Mutating a nanobody against a DUF3577 domain-containing protein

The target was a DUF3577 domain-containing protein from Pseudomonadota: MTATTTQNTDHFNLHVNGVGYLNRVRWVETKSNGRKAQPFLACSISALRGNSEQPDYTYFDLRVSGSEAIQMVEQLMVDVDAQRKVVLSFRIGDIYPHLYMRDIRDDRGNRTNGREPAALIKGRLLLINSISIDGENVY

The starting nanobody, numbered sequentially along its chain: EVQLVESGGGLVQAGGSLRLSCAASGSISDFRVAGWYRQAPGKQRVVVASISDEDFALYSNSVKGRFTISRDNAKNTVYLQMNSLKPEDTAVYYCWLMSWGGTGYWGQGTQVTVSS

The two are predicted to dock like this:
């Protein structure tokens, strides 16, 4: 324990750690009181779970948080856009369910007249521990 | 319109060094991300190195410790210092820049050939 008093800037640690595929890297514009604010970096992660030979996926829709995570993800945008396999080991925090209504689509992807409830898990990408691109380690 | 021009390629003996430059023309003076990719004959274009606006760099394992990416925003230029070159480094090297608007730009490429 240090002799200096630590400022209280801690957050509660609701964390998920895992490995998954990075997708849908994009800058999202925001507005504050009708004015354009600084955009934030967003992404999706298809997190691997279960048996490694037959894995299942949990999908996260994330705001990229933290200086290093932002710098890494923005450098990966070109590879994600090129549909390369970008695999991260990660820490995600502040997850919560986001519920919405979506159109039911037929076998050809066309809208029907029906809507259904859907959910996704939102959160913040806090930390990246490793990165590979098409099997090449870059972090 | 933005154009990227790579330079500094050429023929070099194994163990030698080269410094690649990529100059951006036009109004892209505060690019968010810069990178170098390379493509050997018959192969896919693969990442070599990239660097953020705060000089955070990523390197492929094949070049880590030998290559250094850097940027000079005042000159709209990104560099790749390549040391201890190996024949396996022979490729066309492309620079890539991303604007703050999210648009990416590719250069035409510069040939690097490393003889044994």
């Amino acid at each position: 324990m240090t002799a200096t008093t630590t400022q209280n800037t801690d957050h509660f640690n609701l964390h998920v750690n895992g490995v998954g595929y990075l997708n849908r890297v994009r800058w999202v514009e925001t507005k504050s009181n009708g004015r354009k604010a600084q955009p934030f970096l967003a992404c999706s992660i298809s997190a691997l779970r279960g048996n490694s030979e037959q894995p299942d996926y949990t999908y996260f829709d994330l705001r990229v948080s933290g200086s290093e995570a932002i710098q890494m993800v923005e450098q990966l945008m070109v590879d994600v856009d090129a549909q390369r396999k970008v695999v991260l080991s990660f820490r995600i925090g502040d997850i919560y369910p986001h519920l919405y209504m979506r159109d039911i689509r037929d076998d050809r992807g066309n809208r029907t007249n029906g809507r259904e409830p859907a959910a996704l898990i939102k959160g913040r990408l806090l930390l990246i521990n490793s990165i590979s691109i098409d099997g090449e380690n870059v972090y | 319109e933005v154009q990227l021009v790579e330079s500094g390629g050429g023929l070099v003996q194994a163990g030698g060094s080269l410094r690649l430059s990529c100059a951006a023309s036009g109004s892209i003076s505060d690019f968010r991300v810069a990178g170098w990719y390379r493509q050997a004959p018959g192969k896919q274009r693969v990442v070599v190195a990239s660097i953020s606006d705060e000089d955070f760099a990523l390197y492929s394992n094949s070049v880590k410790g030998r290559f250094t990416i850097s940027r000079d925003n005042a000159k709209n230029t990104v560099y790749l210092q390549m040391n201890s070159l190996k024949p396996e480094d022979t490729a066309v090297y492309y620079c890539w820049l991303m604007s703050w608007g999210g648009t990416g730009y590719w250069g035409q490429g510069t040939q690097v050939t490393v003889s044994s």

All structures and effects on binding described here were predicted by computer, and none was measured.

1. S50P, in the nanobody's CDR2, was predicted to destabilize the complex severely. Ser50 had packed against and hydrogen-bonded to Gln75, on a target helix, but the candidate had no reliable binding pose. Proline lacks a hydroxyl and constrains the backbone, and either could explain the loss.

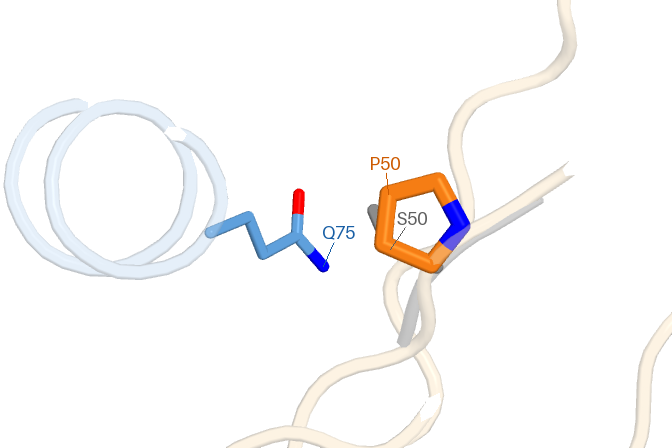
S50P beside target Gln75, with the old side chain in gray, the new one in orange and the target in blue. Only one of the repeated predictions is pictured each time, with dashes for its possible hydrogen bonds; the text goes by what most predictions agree on, which may be fewer bonds.

2. Together, I51N and L58S in CDR2 were predicted to be strongly destabilizing. In the parent, the best design so far, Ile51 made a backbone hydrogen bond to target Gln75, while Leu58 packed on target Gln75, Ile131 and Tyr139. No clear pose emerged. Both mutations traded hydrophobic side chains for polar ones, so neither could be singled out.

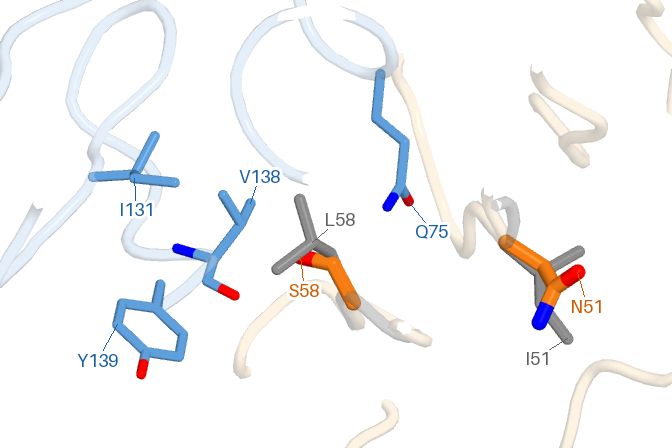
I51N and L58S laid onto the parent's pose, with target Gln75, Ile131, Val138 and Tyr139.

3. The pair S50R and S52T also brought a large predicted destabilization. These CDR2 serines had hydrogen-bonded to target Gln75 and Gln71, respectively, and their replacements could not be placed with confidence. Threonine keeps a hydroxyl, making the long arginine the likelier but unproven cause.

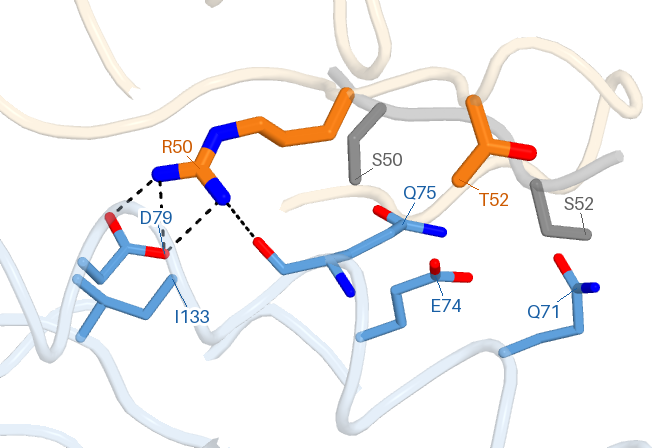
S50R and S52T near target Gln71, Glu74, Gln75, Asp79 and Ile133.

4. Combining R32K with L58F was predicted to destabilize the complex sharply. Arg32, in CDR1, had formed a salt bridge with target Glu74 and packed on target Trp27. The candidate's pose was uncertain, even though lysine preserved the charge and phenylalanine the hydrophobicity of Leu58. Shape may have mattered at either site.

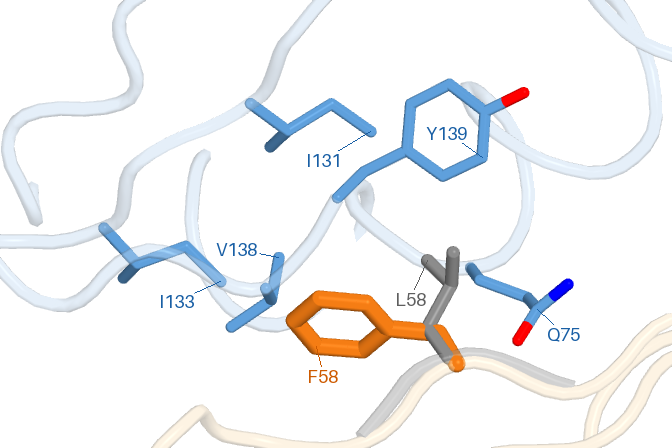
L58F laid onto the parent's pose, with target Gln75, Ile131, Ile133, Val138 and Tyr139.

5. Y59N, in CDR2, was predicted to stabilize the complex. Tyr59 had only grazed Asn137 and Val138 on a target strand, whereas Asn59 formed a backbone-to-backbone hydrogen bond with Val138. The nanobody's Ser62 also gained a backbone hydrogen bond to target Glu136. Removing the ring perhaps let the two main chains settle together. This candidate became the parent.

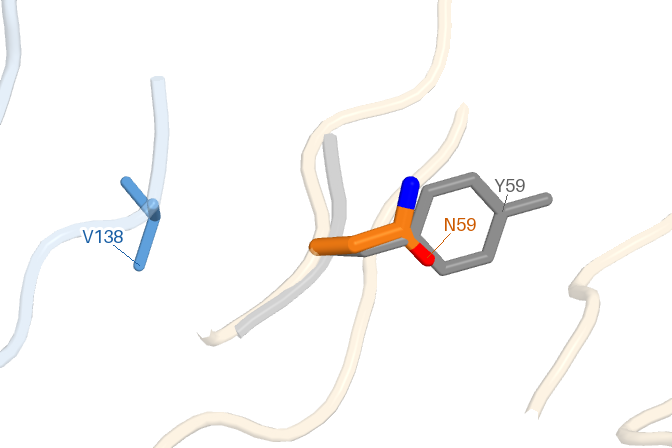
Y59N next to target Val138.

6. With S50R and L58G, the predicted complex was far less stable, and no dependable pose was found. Arginine added bulk where the nanobody's Ser50 had met target Gln75, while glycine removed the side chain that had covered target Ile131 and Tyr139. Either might have been enough.

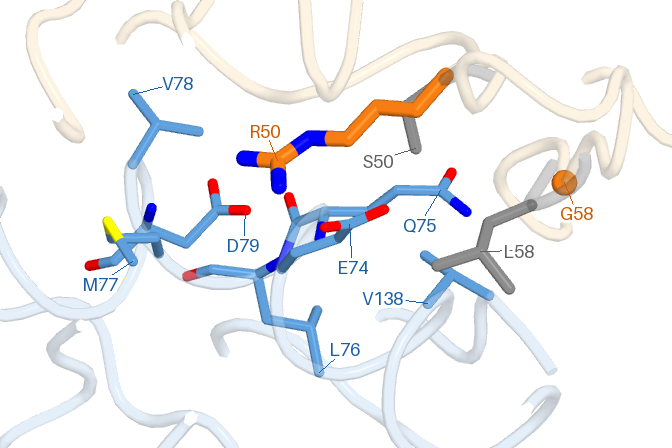
S50R and L58G laid onto the parent's pose, with target Glu74 through Asp79 and Val138.

7. F56W, in CDR2, was predicted to destabilize the complex greatly. Phe56 had rested on target Glu68, Gln71, Met72 and Tyr139, with a backbone hydrogen bond to Gln75. Tryptophan gave no convincing pose, suggesting that its double ring was too large for this site.

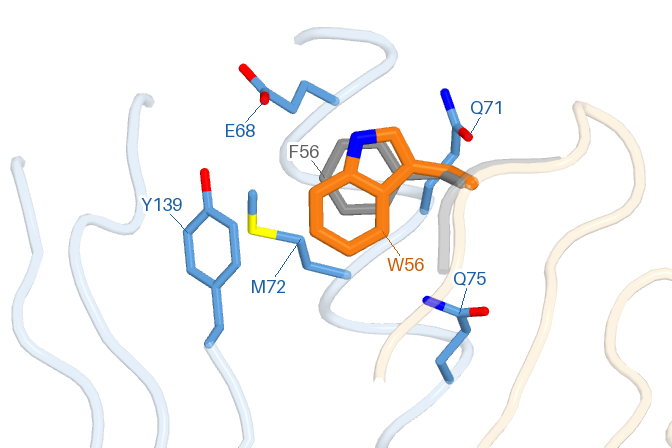
F56W among target Glu68, Gln71, Met72, Gln75 and Tyr139.

8. For S50H, the prediction was a steep loss of stability. The pose was unresolved, leaving no clear substitute for the bond between the nanobody's Ser50 and target Gln75. Histidine can form hydrogen bonds too, so the likely problem was fitting its ring against the helix.

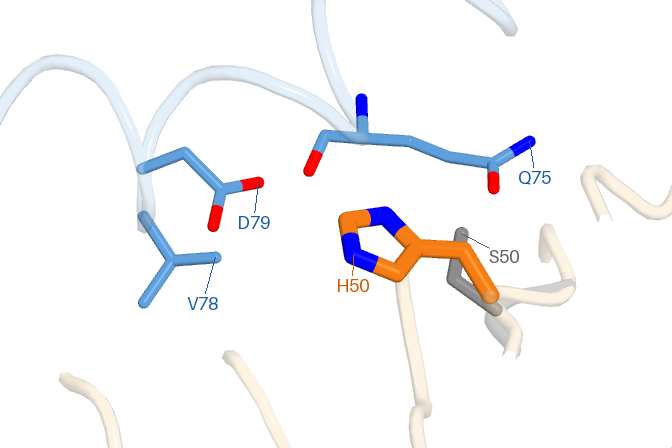
S50H near target Gln75, Val78 and Asp79.

9. F56H with N59I was predicted to be heavily destabilizing. His56 kept the contacts with target Met72, Gln75 and Tyr139 but lost the packing on Glu68 and Gln71. A backbone hydrogen bond to Gln75 passed from the nanobody's Ile51 to its Ser50. Since Ile59 retained the main-chain bond to target Val138, the smaller, more polar ring at 56 was the likelier cause, though it was not tested alone.

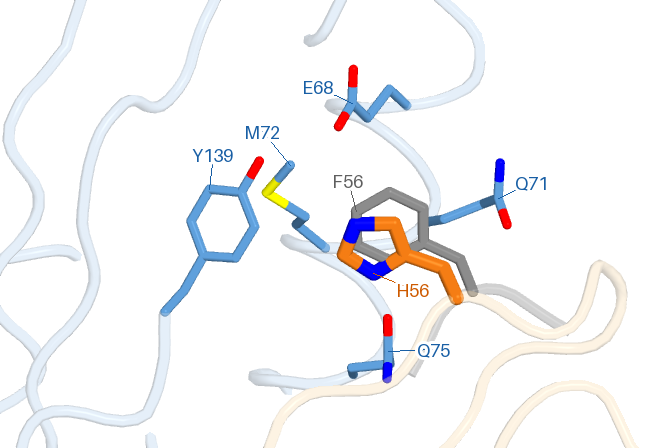
F56H among target Glu68, Gln71, Met72, Gln75 and Tyr139.

10. A large predicted destabilization followed L58D and N59L, and no trustworthy pose remained. Aspartate put a charge where leucine had packed on target Ile131 and Tyr139, which was probably costly. The parent's Asn59 had bonded to target Val138 through its backbone, something leucine could in principle also do.

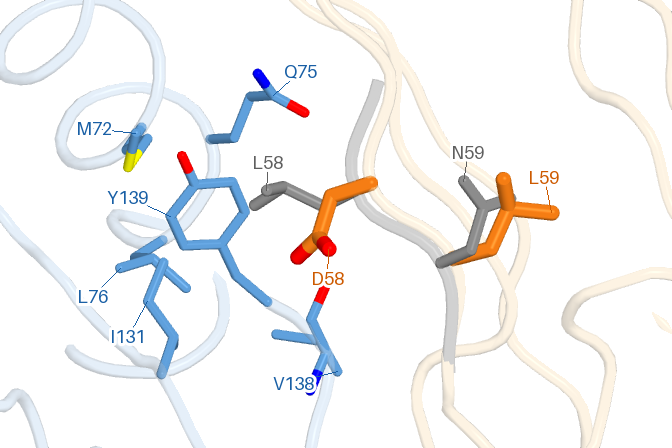
L58D and N59L laid onto the parent's pose, with target Met72, Gln75, Leu76, Ile131, Val138 and Tyr139.

11. F56N was predicted to destabilize the complex substantially. Asn56 gave up all of phenylalanine's packing and made only a backbone hydrogen bond to target Gln71. The nanobody shifted: its Ser50 and Leu58 reached Gln71, and its Tyr37 bonded to the backbone of target Gln75, while its Val33 and Ile51 lost their contacts with Gln75. Hydrophobic bulk at 56 apparently helped hold the nanobody in register along the helix.

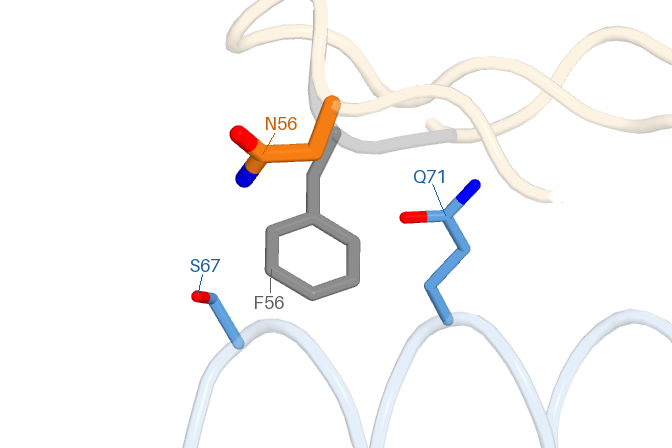
F56N with target Ser67 and Gln71, the parent laid onto the new pose.

12. S50E left the predicted complex much less stable. Serine's contact with target Gln75 gave way to an ill-defined pose. Glutamate is longer and may have been repelled by target Asp79, although the similar result with neutral histidine suggested that size was the shared problem.

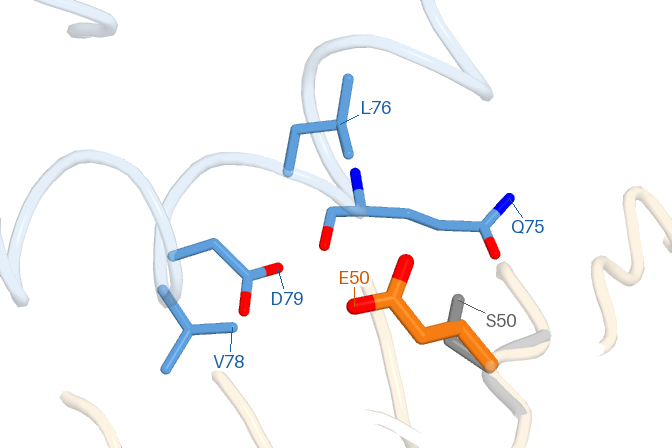
S50E laid onto the parent's pose, with target Gln75, Leu76, Val78 and Asp79.

13. F56L and N59R together were predicted to stabilize the complex. Leu56 no longer reached target Tyr139 but kept the packing on Glu68, Gln71 and Met72 and the backbone bond to Gln75, so an aromatic ring appeared unnecessary. Arg59 preserved the main-chain bond to target Val138. The nanobody's Glu54 gained hydrogen bonds to target Ser67 and Gln71, and its Asp53 was no longer close to the like-charged target Glu74. Neither mutation could be credited alone, and both went into the new parent.

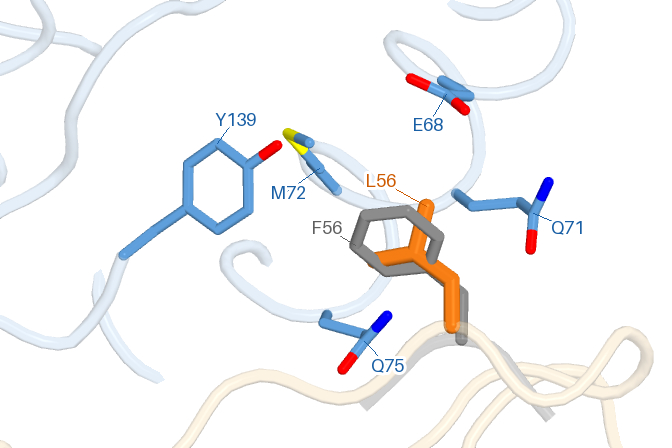
F56L among target Glu68, Gln71, Met72, Gln75 and Tyr139.

14. S50R paired with R59S was predicted to be deeply destabilizing. Without a credible pose, neither the parent's bond from 50 to target Gln75 nor that from 59 to target Val138 could be confirmed. Position 59 had accepted very different side chains, so suspicion fell mainly on crowding by Arg50.

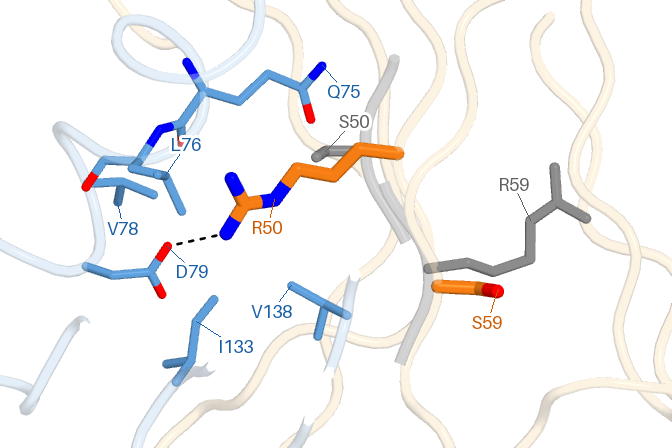
S50R and R59S near target Gln75, Leu76, Val78, Asp79, Ile133 and Val138.

15. V33P, in CDR1, and R59L yielded a more stable predicted complex. Pro33 packed on target Glu74 and Gln75 as valine had, and Leu59 kept the backbone bond to target Val138. The nanobody's Val47 and Ser52 gained packing on target Ile133 and Gln75, respectively. However, hydrogen bonds from its Gln44 to target Arg84 and its Glu54 to target Ser67 disappeared, and its Asp53 again approached target Glu74. Proline may have stiffened the loop, but these mixed changes did not clearly explain the gain. Both mutations were carried forward.

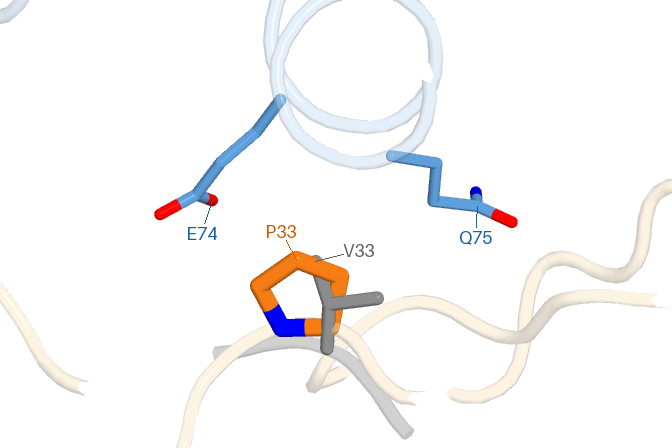
V33P against target Glu74 and Gln75.

16. S50H and L58V were predicted to destabilize the complex drastically, and the pose was again uncertain. Histidine had already disrupted the site facing target Gln75 on its own. Valine might have fallen short of leucine's reach across target Gln75, Ile131, Val138 and Tyr139, but its effect could not be separated.

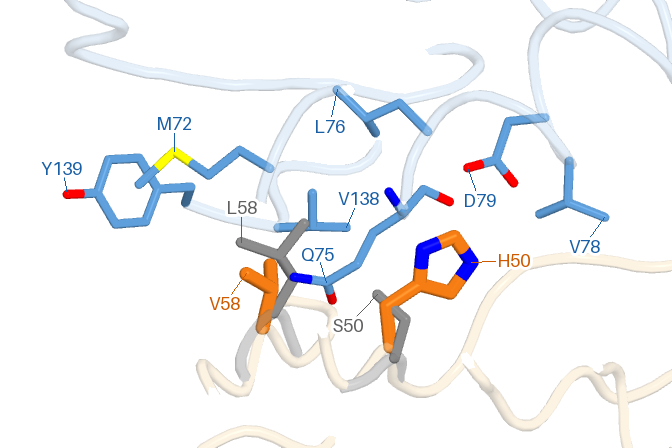
S50H and L58V laid onto the parent's pose, with target Met72, Gln75, Leu76, Val78, Asp79, Val138 and Tyr139.

The best design was candidate 15, which differed from the start by V33P, F56L and Y59L. Its modelled interface was confident, and it was predicted to form a far more stable complex.

Its sequence: EVQLVESGGGLVQAGGSLRLSCAASGSISDFRPAGWYRQAPGKQRVVVASISDEDLALLSNSVKGRFTISRDNAKNTVYLQMNSLKPEDTAVYYCWLMSWGGTGYWGQGTQVTVSS

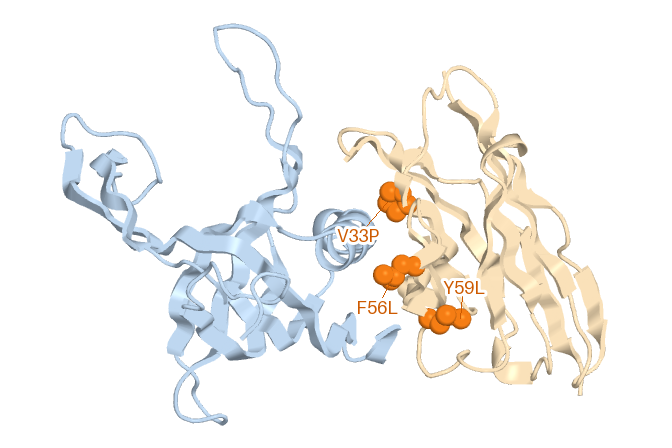
The final complex, with the target in pale blue, the nanobody in pale orange and the changed side chains as orange spheres.

The predictions favored a close fit to the target helix around Gln71 and Gln75, with small hydrogen-bonding serines at nanobody positions 50 and 52. Position 56 preferred a medium-sized hydrophobic side chain against target Met72, and leucine at 58 spanned the helix and the neighboring strands. Position 59 bonded to target Val138 through its backbone and accepted asparagine, arginine or leucine. Around this core, the best design had the nanobody's Arg32 and Pro33 on target Glu74, its Tyr37 bonded to target Asp79, and its Trp96, Met98 and Trp106 packed on target Val78.

The predictions argued against proline or larger side chains at 50, and against tryptophan or polar residues at 56. Leu58 also looked worth keeping: every candidate that replaced it fared much worse, although each carried a second mutation.